# Mutating a minibinder against a DUF2089 family protein

The target was a DUF2089 family protein from Micrococcaceae.

Target sequence: METSKWMDELSESDLGFIRSMILHSGSLKALAGEYGVSYPTVRSRLDKIIEKIQVAESTSFDEFSQKIFAMAIEGRITRDAAKRIIELHHMQPGGNYGQH

Starting binder sequence: SDDDDDADFESDPEIDAFVAAEFGNSPLGRKLRTLLRRLRAVARSFRREIRRSRLSRRSKRRQLRQVRREYRSLRREIIRAARLLAAQ

Structure prediction before any mutation:
């Protein structure tokens, strides 16, 4: 994994949370047990970390792609539509869509 | 060239007016116009390939109808995204 801006935007606490989640094979129930908190508390923590990553990664795309991607995350357009728009946006002049 | 086929993938004055009114010459406006231009170019490329093929006339009509459907579908998604951008 190359150095990524999203990792720089996460606190050490955030990274520790991610590590613990991976060690529990993604089980939020098990993670809640480790932290001594409710499942909704762990879920909320995870959702906030996901949001930080999505914001940070949006800076690794051009600004237009970031706006389109955000719409898909919010469910305002489908993921398929976002993918197609972003692909069309990055198409080189004279692109060969006739190829497959 | 065939005028009817060209008309299938020409710019839509209502869409052009919407983009101009909502975005003007802003970077988003320019990108949206470029997207619409590229979409038309892609659709025309598929039409050219269908015209060159050895397919029957019936098969060519069927494939062209599919290209039109996909073109209109993606155009609608671009306009939907543009409306959401304008509302922000």
């Amino acid at each position: 994994m190359e150095t990524s801006k999203w990792m720089d935007e996460l606190s050490e606490s955030d990274l520790g949370f991610i590590r613990s989640m991976i060690l529990h094979s993604g089980s939020l129930k098990a993670l809640a047990g480790e932290y001594g908190v409710s499942y909704p508390t762990v879920r909320s923590r995870l959702d906030k970390i996901i949001e930080k990553i999505q914001v940070a990664e949006s800076t690794s795309f051009d600004e237009f792609s970031q706006k389109i991607f955000a719409m898909a995350i919010e469910g305002r357009i489908t993921r398929d539509a976002a993918k197609r728009i972003i692909e069309l946006h990055h198409m080189q002049p004279g692109g060969n869509y006739g190829q497959h | 060239s065939d005028d009817d086929d060209d008309a299938d993938f020409e710019s839509d004055p209502e869409i052009d007016a919407f983009v101009a009114a909502e975005f003007g010459n802003s970077p988003l406006g320019r990108k949206l116009r470029t997207l619409l231009r590229r979409l038309r170019a892609v659709a025309r490329s598929f039409r050219r390939e269908i015209r060159r093929s050895r397919l029957s006339r019936r098969s060519k009509r069927r494939q062209l109808r599919q290209v039109r459907r996909e073109y209109r579908s993606l155009r609608r998604e671009i306009i939907r995204a543009a409306r959401l951008l304008a509302a922000q």

All structures and binding effects described here were predicted by computation, not measured at the bench.

## Design 1

The binder received A41→M in helix 2 and E77→Q in helix 3. Neither original residue had assignable contacts, because the starting binder could not be placed reliably on the target. Predicted affinity after these mutations stood far above that of the start, and this design became the incumbent.

M41 lay against target M91, while Q77 touched target A81 and hydrogen-bonded to the backbone of target T78. A longer hydrophobic side chain and a neutral amide may each have anchored a helix, though their contributions could not be separated.

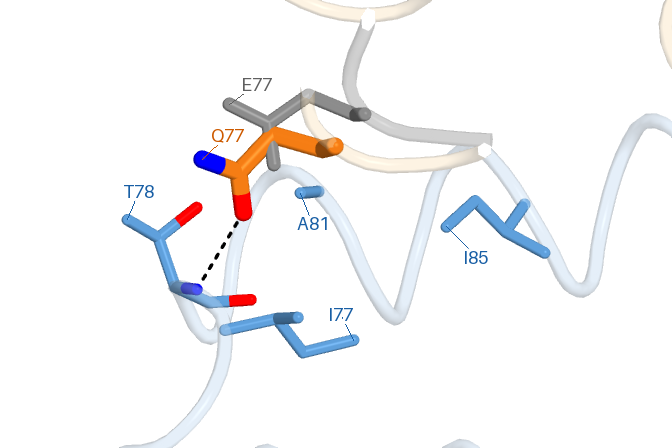
E77→Q, with the old side chain in gray, the new one in orange, and target I77, T78, A81 and I85 in blue. Throughout, dashed lines are the polar contacts of just the one model drawn; only those that persist from model to model count as bonds in the text.

## Design 2

This design combined L28→E, R38→E, Q77→E and R80→Q. L28 had no regular partner, but the others bonded to the target's backbone: R38 at L88 and H89, Q77 at T78, and R80 at R76. The computed outcome for engagement was a large loss, and the incumbent stayed.

No dependable pose remained. Glutamate cannot donate hydrogen bonds as arginine and glutamine do, which may explain part of the loss.

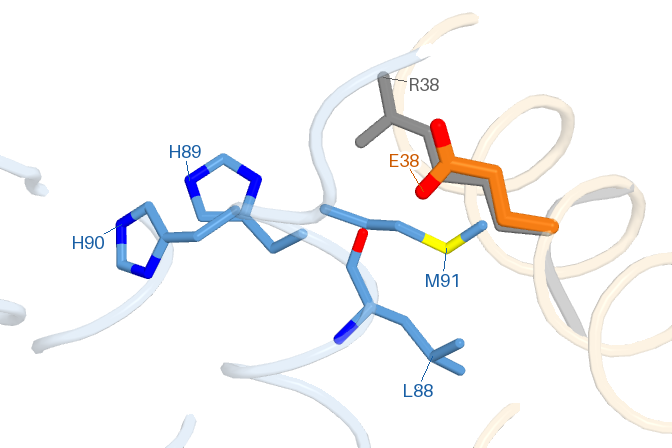
R38→E, overlaid on the earlier pose beside target L88, H89 and M91.

## Design 3

The mutations were L32→A, Q63→R, L74→T and A86→Q. Only L74 had made steady contact, with target A81, R84 and I85. Were the binder to take these on, the expected result would be essentially unchanged binding, so they were not kept.

T74 retained only target R84, and binder A81 left target M71. The full leucine side chain at position 74 was apparently dispensable.

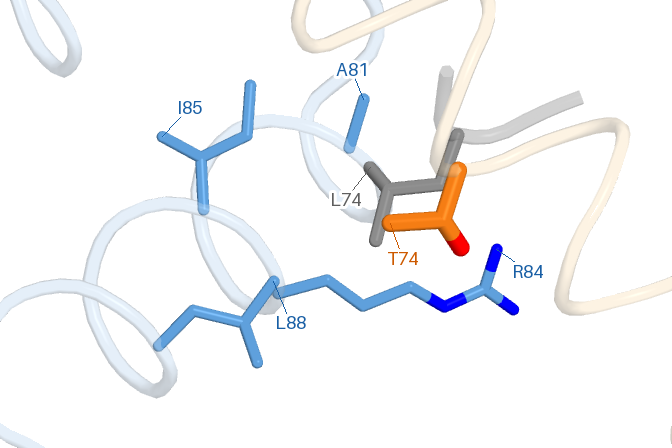
L74→T near target A81, R84 and I85.

## Design 4

Next came L28→F, L39→V, Q77→W and L85→F. L28 had been uninvolved, whereas L39 touched target L88, Q77 engaged target T78 and A81, and L85 rested on target K67 and M71. The variant was predicted to bind far less strongly and was dropped.

Its placement became uncertain. Tryptophan may have been too bulky for the glutamine site, though phenylalanine at 85 could also have crowded the interface.

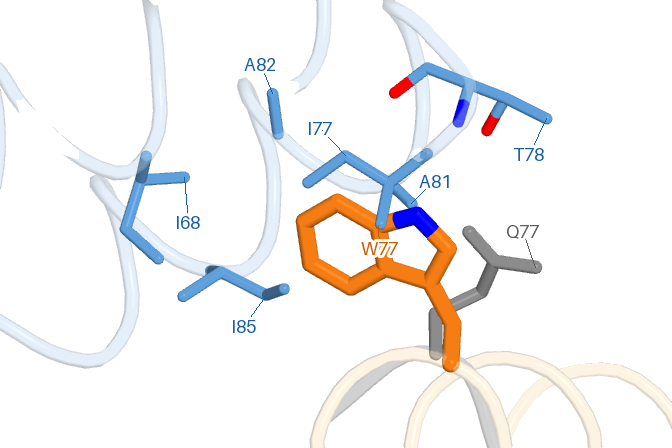
Q77→W, superimposed on the earlier pose with target I77, T78, A81 and I85.

## Design 5

D4→E in a loop, A43→R in helix 2 and A82→M in helix 3 all replaced residues without lasting target contacts. The modelled affinity they conferred exceeded the incumbent's, and all were carried forward.

M82 now reached target F64, although binder L74 lost target I85. Flexible methionine against an aromatic ring was the likeliest source of the gain, but it was not tested alone.

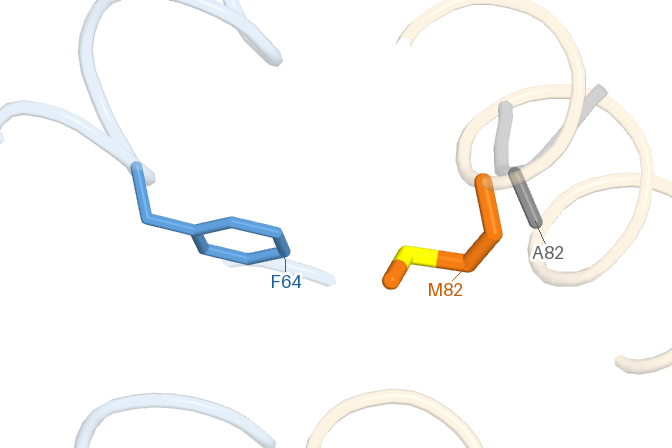
A82→M beside target F64.

## Design 6

This design introduced S11→T, L39→R, R52→A and L84→F. L39 had touched target L88, and L84 target M71 and R76; the others had no steady partners. For the binder carrying them, predicted association was favored over the incumbent, which it replaced.

F84 kept the same partners, R39 only grazed target L88, and binder L74 lost target A81. A broader ring might have covered the methionine and arginine better, but the contacts alone did not explain the gain.

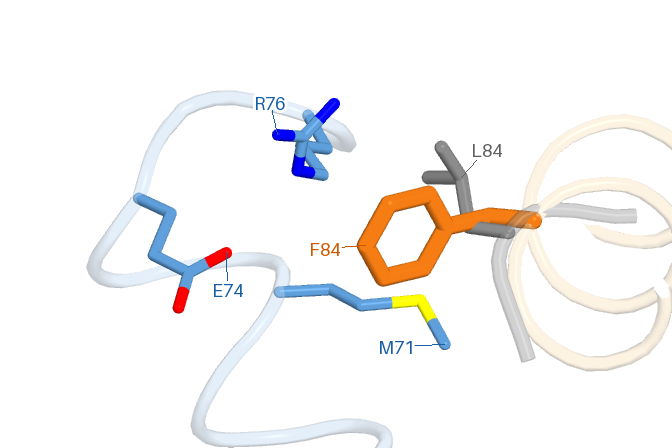
L84→F with target M71, E74 and R76.

## Design 7

R38→P, R80→E and A81→P came together. R38 had bonded to the backbone of target L88 and H89, R80 to that of target R76, and binder A81 had touched target M71. Computed affinity fell far below that of the incumbent, which stayed.

The binder had no convincing placement. Prolines probably disrupted both contacting helices, on top of the removal of the arginine hydrogen bonds.

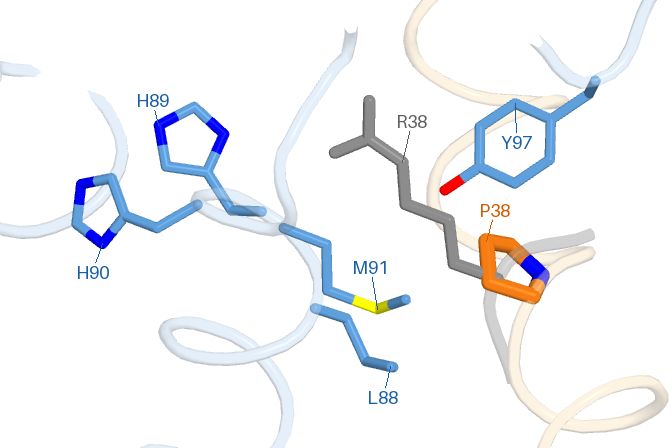
R38→P, laid over the earlier pose near target L88, H89 and M91.

## Design 8

The mutations were K31→R, R38→N, V42→I and M82→I. K31 had bonded to target H89 and, like M82, touched target F64; R38 held the backbone of target L88 and H89, and V42 met target M91. The predicted effect on engagement was a large loss, and none was kept.

Neither R31 nor N38 bonded to target H89, though N38 still held the backbone of target L88. Binder I82, L35 and L85 lost target F64, which binder L28 and L32 picked up, and L35 moved from target H89 toward I85. This rearranged packing seemed a poor substitute.

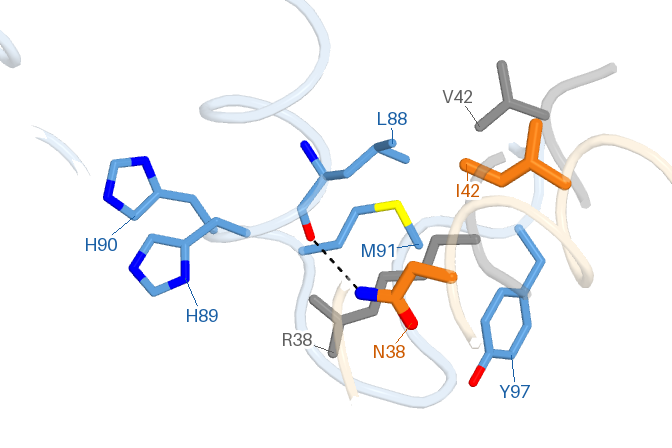
R38→N and V42→I with target L88, H89, M91 and Y97.

## Design 9

V42→I was paired with Q77→P. V42 had touched target M91, while Q77 lay against target I77 and A81 and bonded to the target's T78 backbone. Adopting them was predicted to cost a great deal of binding, so the incumbent remained.

I42 added target Y97, but P77 kept only target A81, and binder L35 lost target F64. I suspected the proline, which removed the hydrogen bond and could strain helix 3, although I42 never appeared in a design that held up.

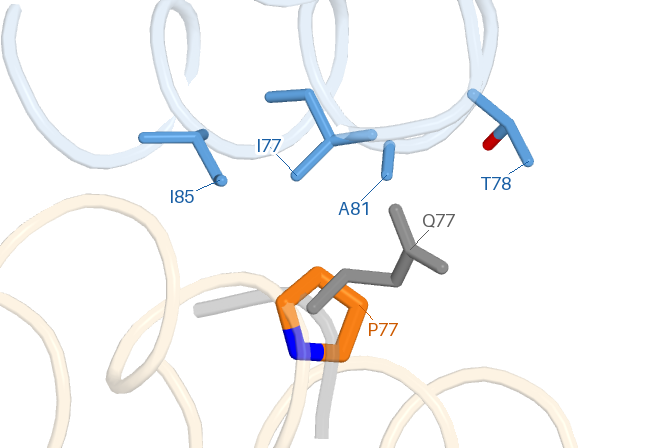
Q77→P beside target I77, T78 and A81.

## Design 10

Here V42→I accompanied L74→Y and F84→V. V42 had contacted target M91, L74 target R84, and F84 target M71 and R76. In the prediction this variant bound far less strongly, and it was set aside.

No reliable complex emerged. Tyrosine may have crowded position 74, while short, branched valine may have left target M71 uncovered.

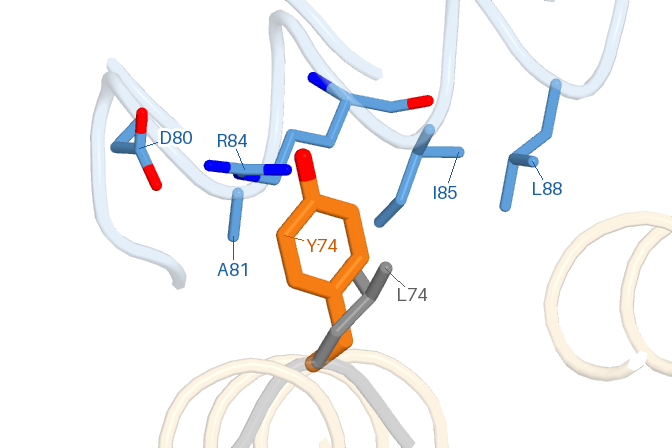
L74→Y, overlaid on the earlier pose near target D80, A81, R84 and I85.

## Design 11

This design carried K31→R, R39→V and F84→Y. K31 had engaged target F64 and H89, R39 had brushed target L88, and F84 had covered target M71 and R76. The resulting computed affinity trailed that of the incumbent, which was retained.

V39 and Y84 kept their predecessors' contacts, but R31 lost the bond to target H89. Binder L28, L32 and L35 repacked as in design 8, and M82 left target F64. Their shared mutation, K31→R, was the plausible cause of the shift in both designs.

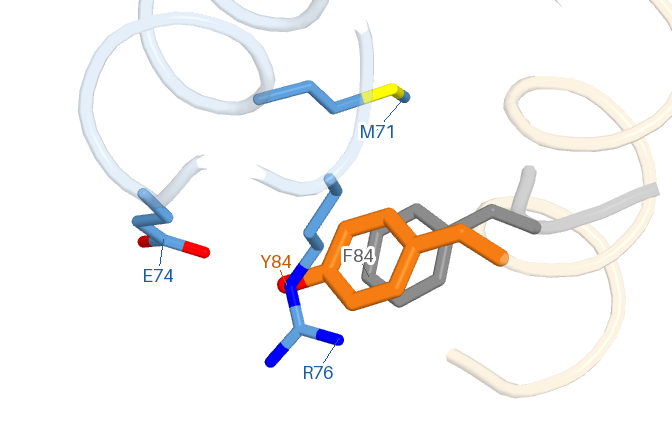
F84→Y with target M71, E74 and R76.

## Design 12

K31→S, L35→Y and M82→F each replaced a residue touching target F64. K31 had also bonded to target H89, and L35 had met target L88 and H89. Modelled association was strongly disfavored relative to the incumbent, and the design was discarded.

Its pose was unresolved. The added rings may have overfilled the space around target F64, and serine was probably too short to replace lysine.

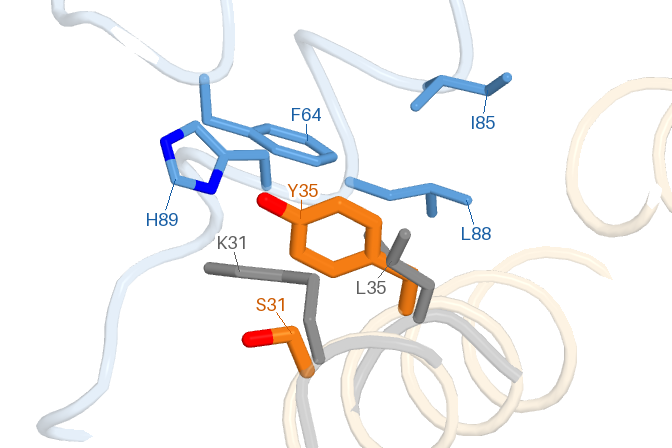
L35→Y and K31→S, superimposed on the earlier pose with target F64, L88 and H89.

## Design 13

R80→L came with F84→Y. R80 had touched target I77 and bonded to the backbone of target R76, and F84 had rested on target M71 and R76. Predicted affinity stood about level with that of the incumbent, which stayed.

L80 made only glancing contact, while Y84 preserved the packing and hydrogen-bonded to target R76. Either the new bond offset the old, or the old mattered little.

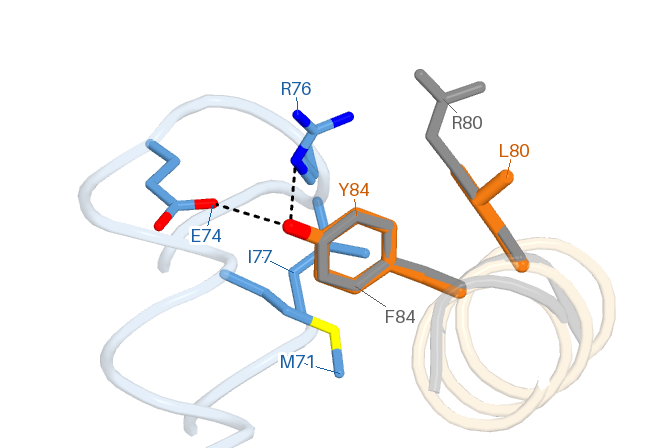
F84→Y and R80→L near target M71, R76 and I77.

## Design 14

The mutations were T34→V, I78→T, R80→L and F84→L. T34 had no steady partner; I78 had touched target I85, R80 target R76 and I77, and F84 target M71 and R76. The computed outcome for engagement was little change, leaving the incumbent in place.

Positions 78, 80 and 84 kept their packing partners. Binder Q77 gained a bond to target T78, while L35 lost target F64. Leucine at 80 could not bond to the target's backbone, again suggesting that this bond was expendable.

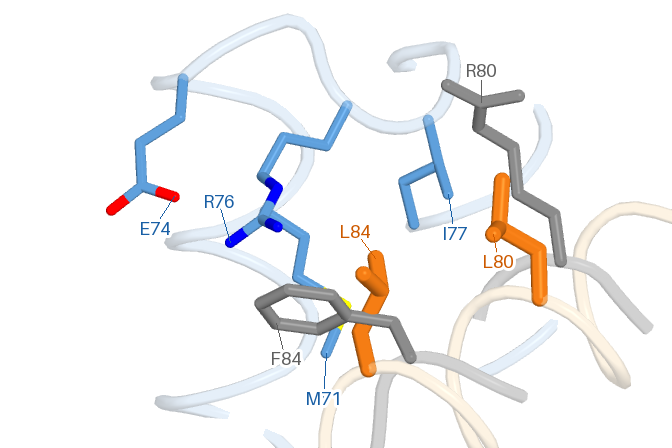
F84→L and R80→L near target M71, R76 and I77.

## Design 15

This design combined R38→L, E70→Y, L74→D and A81→F. R38 had engaged target L88, H89 and M91; L74 and, marginally, E70 had touched target R84; binder A81 had met target M71. Taking these on was expected to bring a large loss of binding, and they were rejected.

The binder could not be positioned with confidence. Leucine lacked arginine's hydrogen-bond donors, and phenylalanine may not have fitted the alanine site.

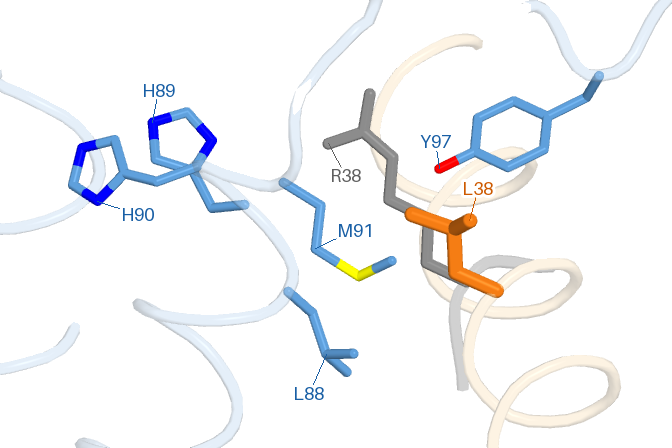
R38→L, laid over the earlier pose beside target L88, H89 and M91.

## Design 16

L74→I and F84→L replaced residues touching target R84 and target M71 and R76, respectively. The variant was predicted to bind less strongly and was not kept.

Those contacts persisted, and binder Y71 gained a bond to target R84. However, Q77 lost target I77 and the T78 backbone, and binder A81 lost target M71. Since L84 had been tolerated in design 14, the branched isoleucine may have nudged helix 3, alone or with the leucine.

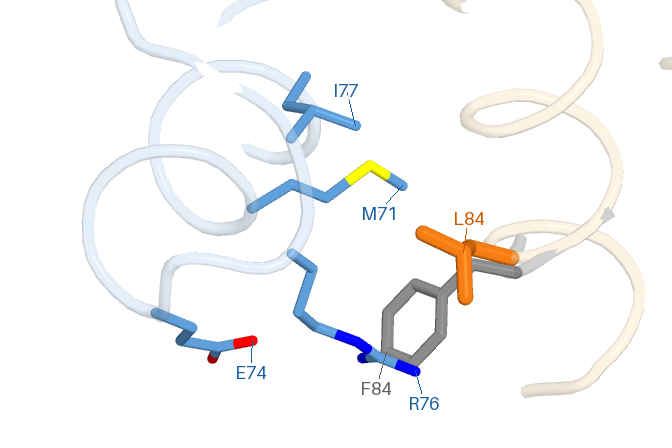
F84→L with target M71, E74, R76 and I77.

## The best design and what the target wants

Design 6 was the best, with predicted binding far better than the start and a confidently modelled interface. It carried D4→E, S11→T, L39→R, A41→M, A43→R, R52→A, E77→Q, A82→M and L84→F.

Final sequence: SDDEDDADFETDPEIDAFVAAEFGNSPLGRKLRTLLRRRRMVRRSFRREIRASRLSRRSKRRQLRQVRREYRSLRRQIIRAMRFLAAQ

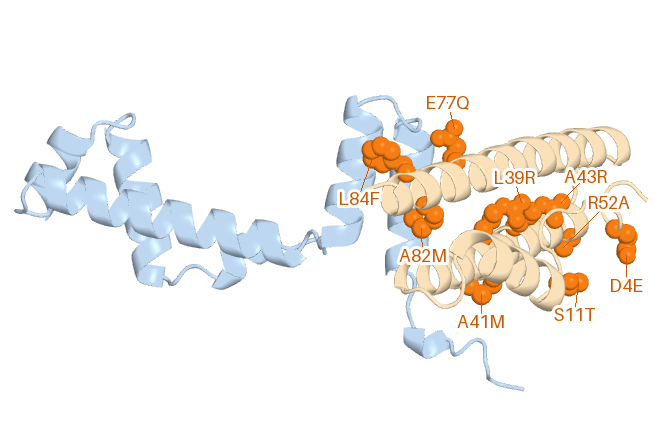
The final complex, with the target in pale blue, the binder in pale orange and side chains changed from the start as orange spheres.

On binder helix 2, the predictions favored lysine at 31 for bonding to target H89, arginine at 38 for the backbone of target L88 and H89, leucine at 35 among target F64, L88 and H89, and valine at 42 against target M91.

On helix 3, they favored glutamine at 77 for the target's T78 backbone, within a hydrophobic face: I78 against target I85, a small A81 and larger F84 against target M71, and M82 and L85 against target F64. Threonine at 74 or 78, leucine at 80, and tyrosine or leucine at 84 were tolerated in some combinations.

Because mutations always came in groups, the warnings remain inferences. The predictions argued against prolines in these helices, replacing K31, R38 or Q77, and putting aromatic bulk at binder positions 35, 74, 77, 81, 82 or 85.